The target is an FCP1 homology domain-containing protein from an Opitutae bacterium.

Target sequence: MGKLVTFDFDDTLTLPIKDAEGFWVSGGSVPNEKTIATMKEISARGHEIAIVTSRICTEGSKSRINMFVMEHELPVERDTMFTNKEWKADVLEEMGSVLHFDDDKEELERIEAKGISVVEVPHPPGPRR

Starting binder sequence: MSRRDRRSLRALRTLFEILADPPSEEETEESAERASAIFEMMIDLYGPPKDPELARAREEVRREFREILRRLLARSRR

Folding the sequences together gives this model.
Amino acid sequence: MGKLVTFDFDDTLTLPIKDAEGFWVSGGSVPNEKTIATMKEISARGHEIAIVTSRICTEGSKSRINMFVMEHELPVERDTMFTNKEWKADVLEEMGSVLHFDDDKEELERIEAKGISVVEVPHPPGPRR
Amino acid sequence: MSRRDRRSLRALRTLFEILADPPSEEETEESAERASAIFEMMIDLYGPPKDPELARAREEVRREFREILRRLLARSRR
């Protein structure tokens, strides 16, 4: 019997694209290979994976995330959960998540207060100057 | 230990349980190496411990994880 492990999308499963000088290139991202590898190993051991994002649930965001899931063969079986700019902690508690990956320190504090273990994914550098 | 340090240990403990559960009847050296690599990568995300108590606790978790993987491998070889 598996457990539920959850992942944020932006800046957790993705990383910003950087130019040769180390600055963000607007409008794109690359896969976060370390986080994706972790997700795949957790799934290979029989646990369920879900993506939980604070994005507003638009057709564009659904399409973006679904295409990413397909392109990188992410082992997710549930549809992405969108909190529409609300905090994730109550949703994660209701879902039964036991471990959550996210880059947002304020989210992590709230989630941990519910008794859910959290992994802080390194925060990407700020936008180009 | 700080609150952040305790948080990191709980995360590593949870990850340990997730990676060691359920036991696979077909735990191979390759699957054990993948699990160990993921576990070490998570430790590296938290960086080197500055608190000696954290350093000791982290080493204890690491040792326990490696022991479980060895037991799973030995069971699969029988």

All structures and binding effects described here were computed, and experiments would be needed to confirm them.

## Variant 1: R34->F

In the starting binder, R34 on the second helix formed a salt bridge with the target's E41. With R34->F, predicted binding was reduced. The phenylalanine lay against E41 but could not pair with its charge, a likely reason for the decline. The binder's D21 also lost its salt bridge to target K3.

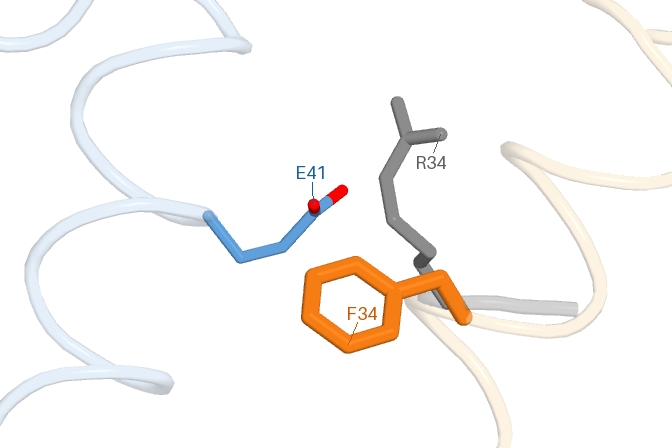
R34->F beside target E41, with the old side chain in gray, the new one in orange and the target in blue. Only one of the repeated predictions is pictured each time, with dashes for its possible hydrogen bonds; only those that persist from model to model count as bonds in the text.

## Variant 2: E27->K

E27->K reversed the charge of a binder loop residue that paired with the target's R45. This variant scored below the starting sequence. The lysine found no stable partner, probably because a positive side chain is unwelcome near arginine, and the bridge from binder D21 to target K3 was again missing.

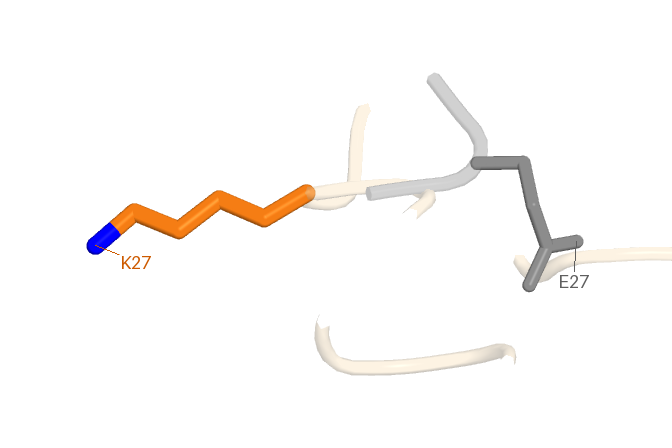
E27->K, with the old binder overlaid on the new pose and no target residue near enough to draw.

## Variant 3: T14->Y

T14, on the binder's first helix, rested against target L99 and S117 and hydrogen-bonded to the serine. T14->Y gave a poorer predicted binder. The tyrosine touched target V98 and S117, but the hydrogen bond and the L99 contact were gone. A short polar side chain seems to fit this spot better than a long ring.

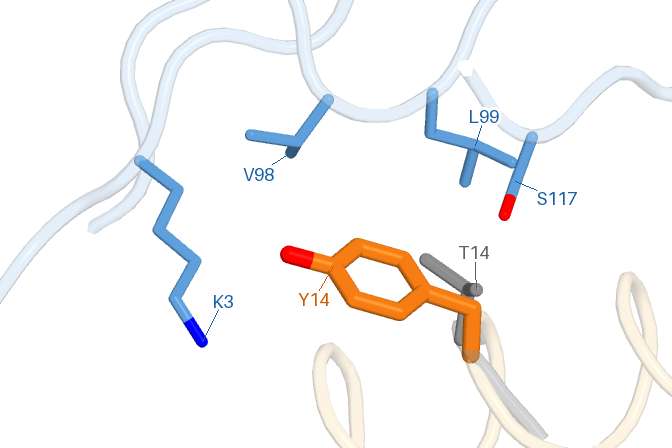
T14->Y among target K3, V98, L99 and S117.

## Variant 4: I38->Y

The binder's I38, on the second helix, sat against A37, T38 and E41 of a target helix. After I38->Y, the design was predicted to bind much more weakly. The tyrosine kept A37 and E41 but lost T38. New contacts appeared elsewhere, including binder P23 against target R45 and G46, suggesting that the bulky ring had shifted the binder.

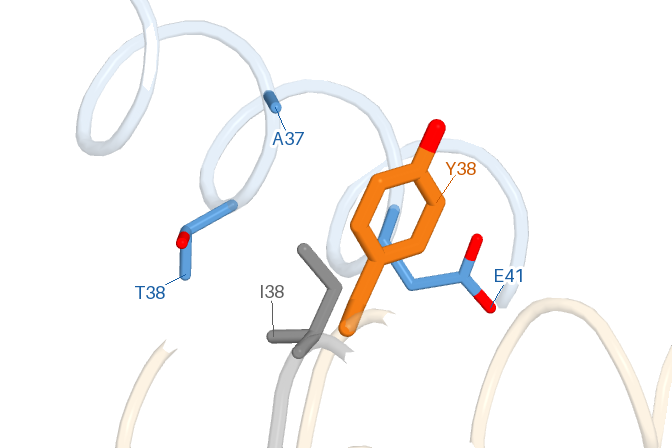
I38->Y facing target A37, T38 and E41.

## Variant 5: I38->M

I38->M placed a flexible, unbranched side chain at the same patch of target A37, T38 and E41. Predicted binding was essentially unchanged, and the parent sequence was kept. Methionine gave up A37 but held T38 and E41, so it could apparently adapt to the space where tyrosine could not.

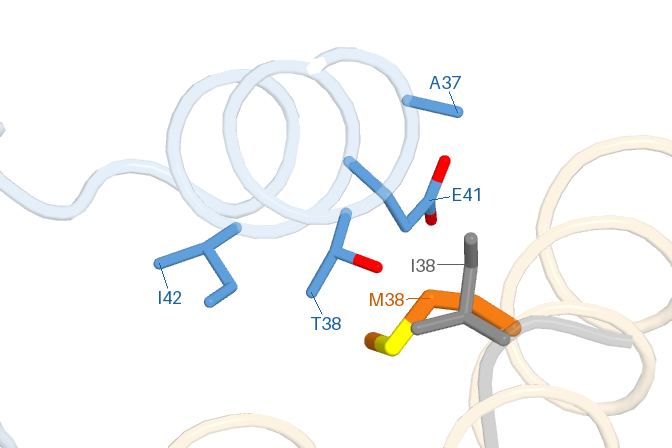
I38->M with target A37, T38, E41 and I42.

## Variant 6: A35->S

A35, on the binder's second helix, only grazed target E41 and R45. The A35->S variant scored below the parent sequence, even though the serine hydrogen-bonded to R45 and binder R34 gained packing against E41. These contacts do not explain the result, although serine's weaker preference for helices may have contributed.

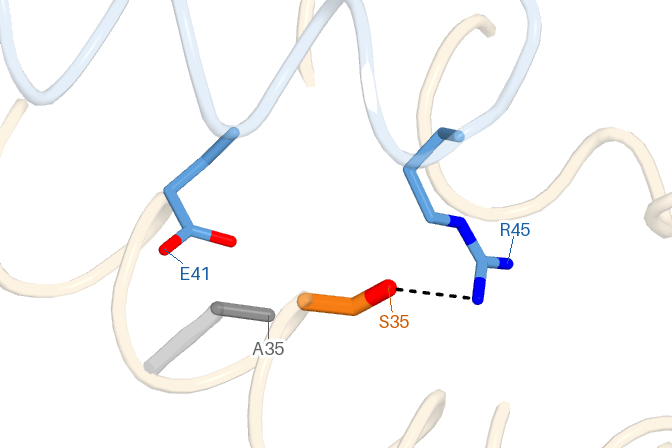
A35->S near target E41 and R45.

## Variant 7: R4->E and D21->S

Two binder mutations came together. R4->E replaced a first-helix arginine that paired with target E120 but lay near the positive target K105, while D21->S replaced the loop aspartate that bridged to target K3. Predicted binding improved, and this variant became the parent sequence.

S21 hydrogen-bonded to target H47 and made a backbone hydrogen bond with target R45. E4 escaped the repulsion from K105 but now sat near the like charge of E120. Better anchoring of the loop is a plausible explanation, but neither mutation was tested alone, so the credit cannot be assigned.

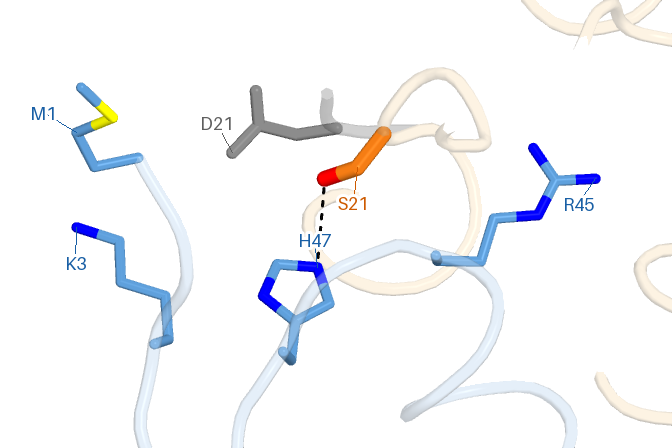
D21->S with target M1, K3, R45 and H47.

## Variant 8: M42->W

In the new parent sequence, M42 on the second helix touched target T38 and F101. With M42->W, the design was predicted to bind more tightly, and the mutation was carried forward. Tryptophan kept both contacts, reached target V119 and hydrogen-bonded to T38. Its broad ring probably covered this hydrophobic patch more fully while offering an NH group to the threonine. Meanwhile, binder I18 exchanged target L99 for K3.

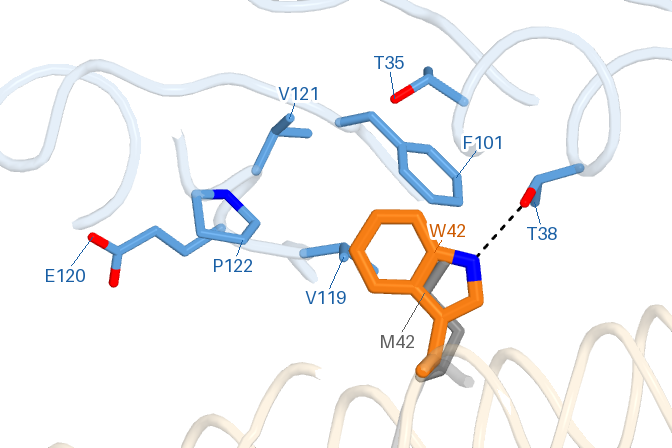
M42->W amid target T35, T38, F101, V119, E120, V121 and P122.

## Variant 9: I38->W

I38->W introduced another tryptophan one helical turn away, where the binder's isoleucine met target A37, T38 and E41. The variant scored far below the parent sequence. W38 touched target K34, A37 and E41, and binder W42 picked up target V121, but position 38 lost its contact with T38, just as it had with tyrosine. Large rings seem unable to settle this close to the target helix.

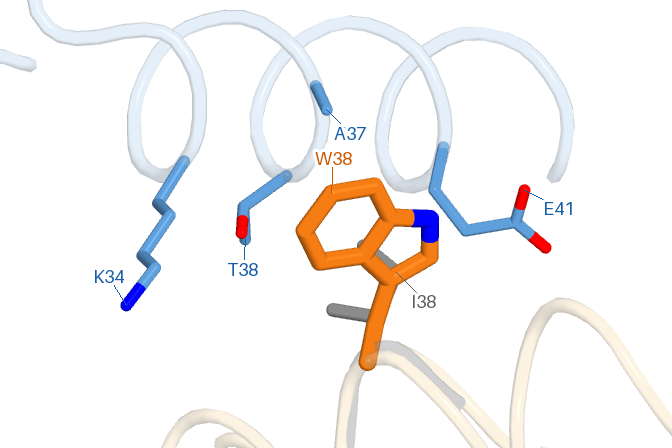
I38->W against target K34, A37, T38 and E41.

## Variant 10: L69->M

L69, on the binder's third helix, made only glancing contact with target R45. L69->M left predicted binding about where it was and was not adopted. Methionine was just as peripheral, so this conservative swap probably had little to alter.

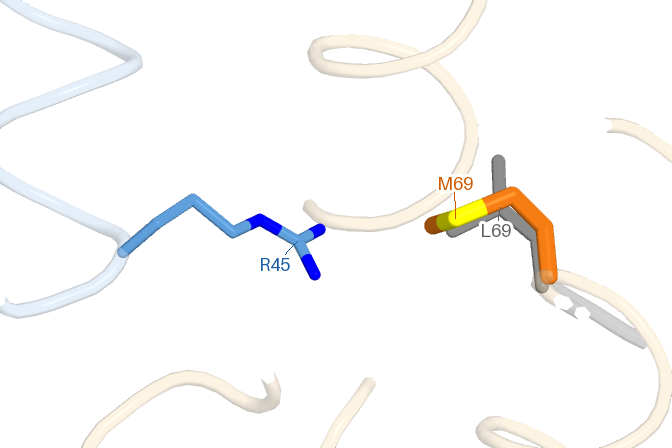
L69->M near target R45.

## Variant 11: I18->V and L19->I

I18->V and L19->I changed neighbors at the end of the binder's first helix. I18 had touched target K3, V5, I42 and H47, and L19 had leaned on target E41. The double mutant was a poorer predicted binder.

I19 kept the E41 contact, and the backbone hydrogen bonds to target H47 and R45 survived, but the shorter V18 no longer reached K3 or V5. An underfilled site is a reasonable guess, though an effect of L19->I cannot be excluded.

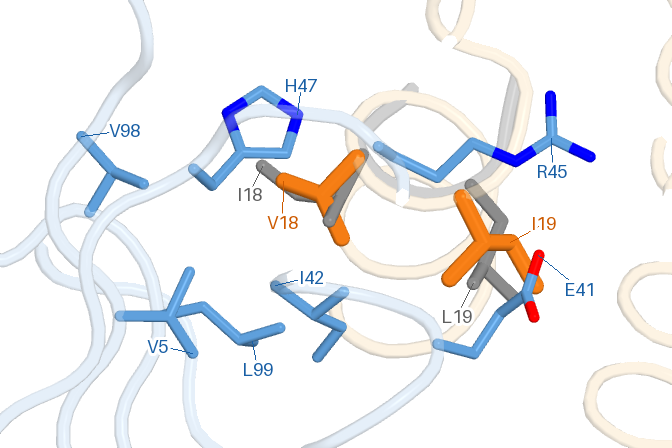
I18->V and L19->I with target V5, E41, I42, R45, H47, V98 and L99.

## Variant 12: E27->Q

E27->Q kept the shape of the binder glutamate that paired with target R45 but removed its charge. Predicted binding was reduced. Glutamine still reached R45, now through a neutral hydrogen bond, and binder I18 traded target K3 for L99. Together with the lysine result, this suggests that the negative charge itself mattered at position 27.

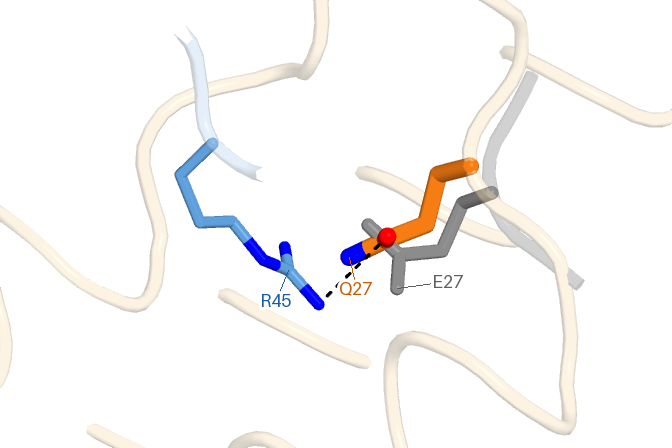
E27->Q beside target R45.

## Variant 13: R7->F and E27->I

R7->F and E27->I made two charged binder residues hydrophobic. R7, on the first helix, had lain against target E112 and V118 and formed a salt bridge with E112, while E27 had paired with target R45. This variant was predicted to bind far more weakly than the parent sequence.

F7 had no lasting target contact, I27 merely brushed R45, and a bridge from binder R3 to target E109 vanished too. Losing several charge pairs probably contributed, but the two mutations' shares cannot be separated.

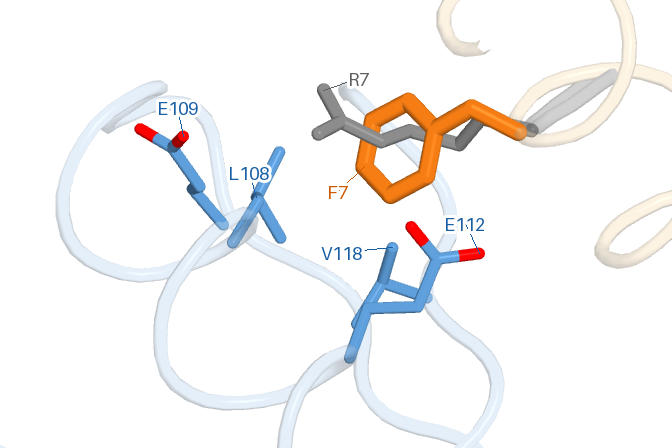
R7->F with target L108, E109, E112 and V118.

## Variant 14: I18->R

I18->R put a charge where the binder's isoleucine nestled among target K3, V5, I42 and H47. Predicted binding fell sharply. Arginine still touched V5, I42 and H47, but the K3 contact and the backbone hydrogen bond to H47 were lost, and binder I38 left target A37. A long positive side chain is likely a poor match for a largely hydrophobic site bordered by lysine.

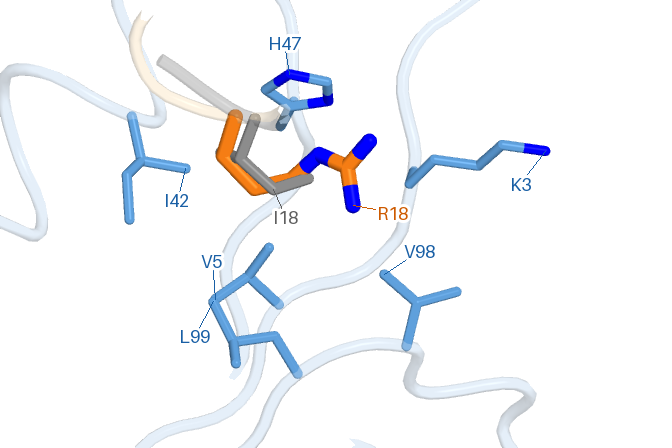
I18->R surrounded by target K3, V5, I42, H47, V98 and L99.

## Variant 15: I38->L

I38->L moved the branch point of the binder side chain lying on target A37, T38 and E41. The variant scored about level with the parent sequence, which stayed in place. Leucine preserved all three contacts, and binder W42 added target V121. Medium-sized nonaromatic hydrophobic residues appeared interchangeable here, and all those tried maintained contact with T38.

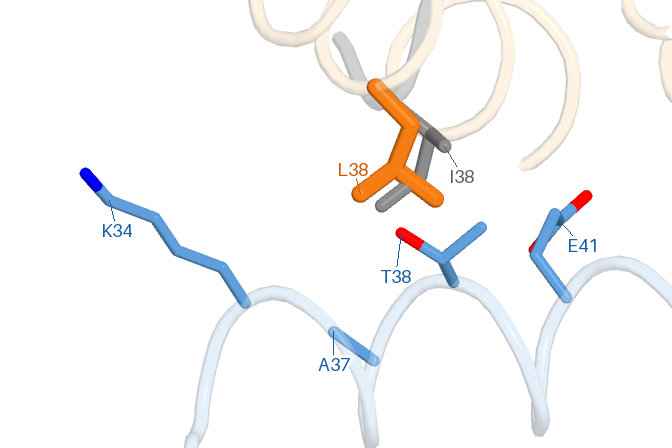
I38->L next to target K34, A37, T38 and E41.

## Variant 16: I18->L

I18->L made the same swap at the binder position touching target K3, V5, I42 and H47. The result was a better predicted binder, and it became the parent sequence. Leucine exchanged I42 for target L99 while keeping the other contacts and the backbone hydrogen bond to H47. With size and hydrophobicity unchanged, shape probably mattered: leucine branches farther from the backbone and may reach V5 and L99 together more easily.

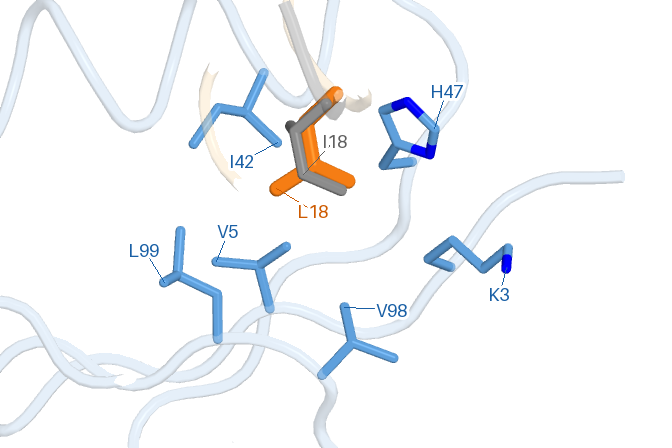
I18->L among target K3, V5, I42, H47, V98 and L99.

## Variant 17: M41->F

The binder's M41, on the second helix, lay along target K34. M41->F made no appreciable difference to predicted binding and was not retained. Phenylalanine met the same lysine, while binder S21 and L45 gained packing against target H47 and P122, respectively. Either side chain can presumably cover the lysine's hydrocarbon stem.

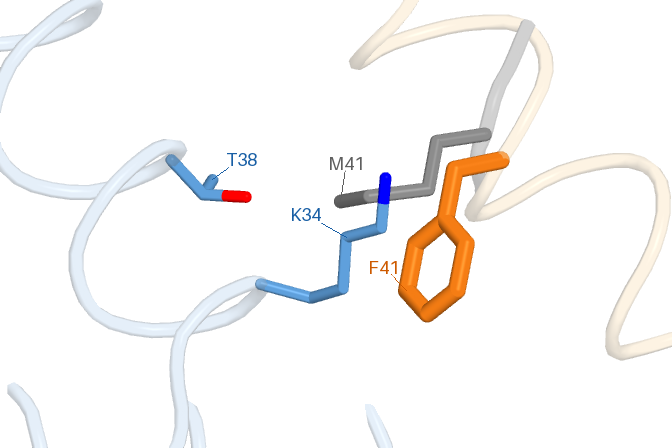
M41->F near target K34 and T38.

## Variant 18: R7->M

R7->M removed the charge from the binder residue that bridged to target E112 and touched target V118. Predicted binding held roughly steady, so the parent sequence kept its arginine. Methionine retained only packing against E112. That salt bridge therefore seemed dispensable, perhaps because binder R10 also paired with E112. The steep drop in variant 13 may have owed more to E27->I or to the phenylalanine ring.

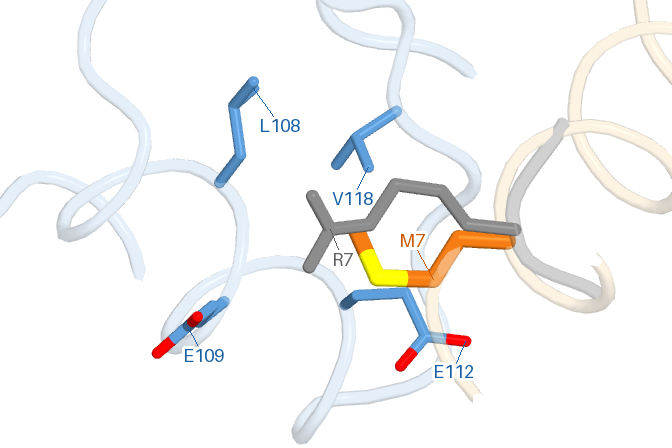
R7->M with target L108, E109, E112 and V118.

## Variant 19: W42->L

W42->L shrank the binder side chain that covered target T38, F101 and V119 and hydrogen-bonded to T38. This variant scored below the parent sequence and was dropped. Leucine touched only V119, and a new contact between binder L45 and target P122 did not compensate. As the comparison with methionine had suggested, this site seemed to reward tryptophan's size and hydrogen bonding.

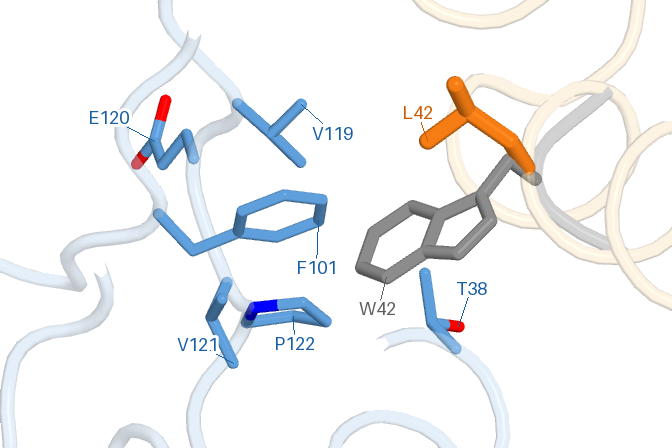
W42->L with target T38, F101, V119, E120, V121 and P122.

## The final design

The best design was variant 16, carrying R4->E, I18->L, D21->S and M42->W. It was predicted to bind much more tightly than the starting sequence, and its interface was modelled with confidence.

Final binder sequence: MSREDRRSLRALRTLFELLASPPSEEETEESAERASAIFEMWIDLYGPPKDPELARAREEVRREFREILRRLLARSRR

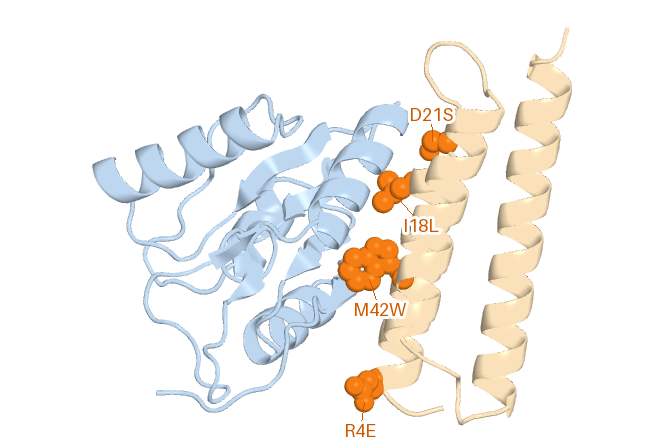
The final complex, with the target in pale blue, the binder in pale orange and the mutated side chains as orange spheres.

## What this target wants from a binder

The predictions favor hydrophobic side chains matched in shape to their sites. Binder position 18 did best with leucine against target K3, V5, H47 and L99, and position 42 with tryptophan across target T38, F101 and V119. Position 38 called for isoleucine, leucine or methionine against the target helix around T38.

Around these, the predictions favor keeping polar partners: a negative charge at binder position 27 for target R45, arginine at 34 for target E41, and threonine at 14 for target S117. Serine at 21 hydrogen-bonded with target R45 and H47, though its predicted benefit was seen only alongside glutamate at 4. Binder positions 7, 41 and 69 each tolerated a hydrophobic replacement without gain.

The changes to avoid, by these predictions, are large aromatic rings at binder positions 14 and 38, arginine at 18, serine at 35, a smaller side chain at 42, and loss of the charge at 27 or 34.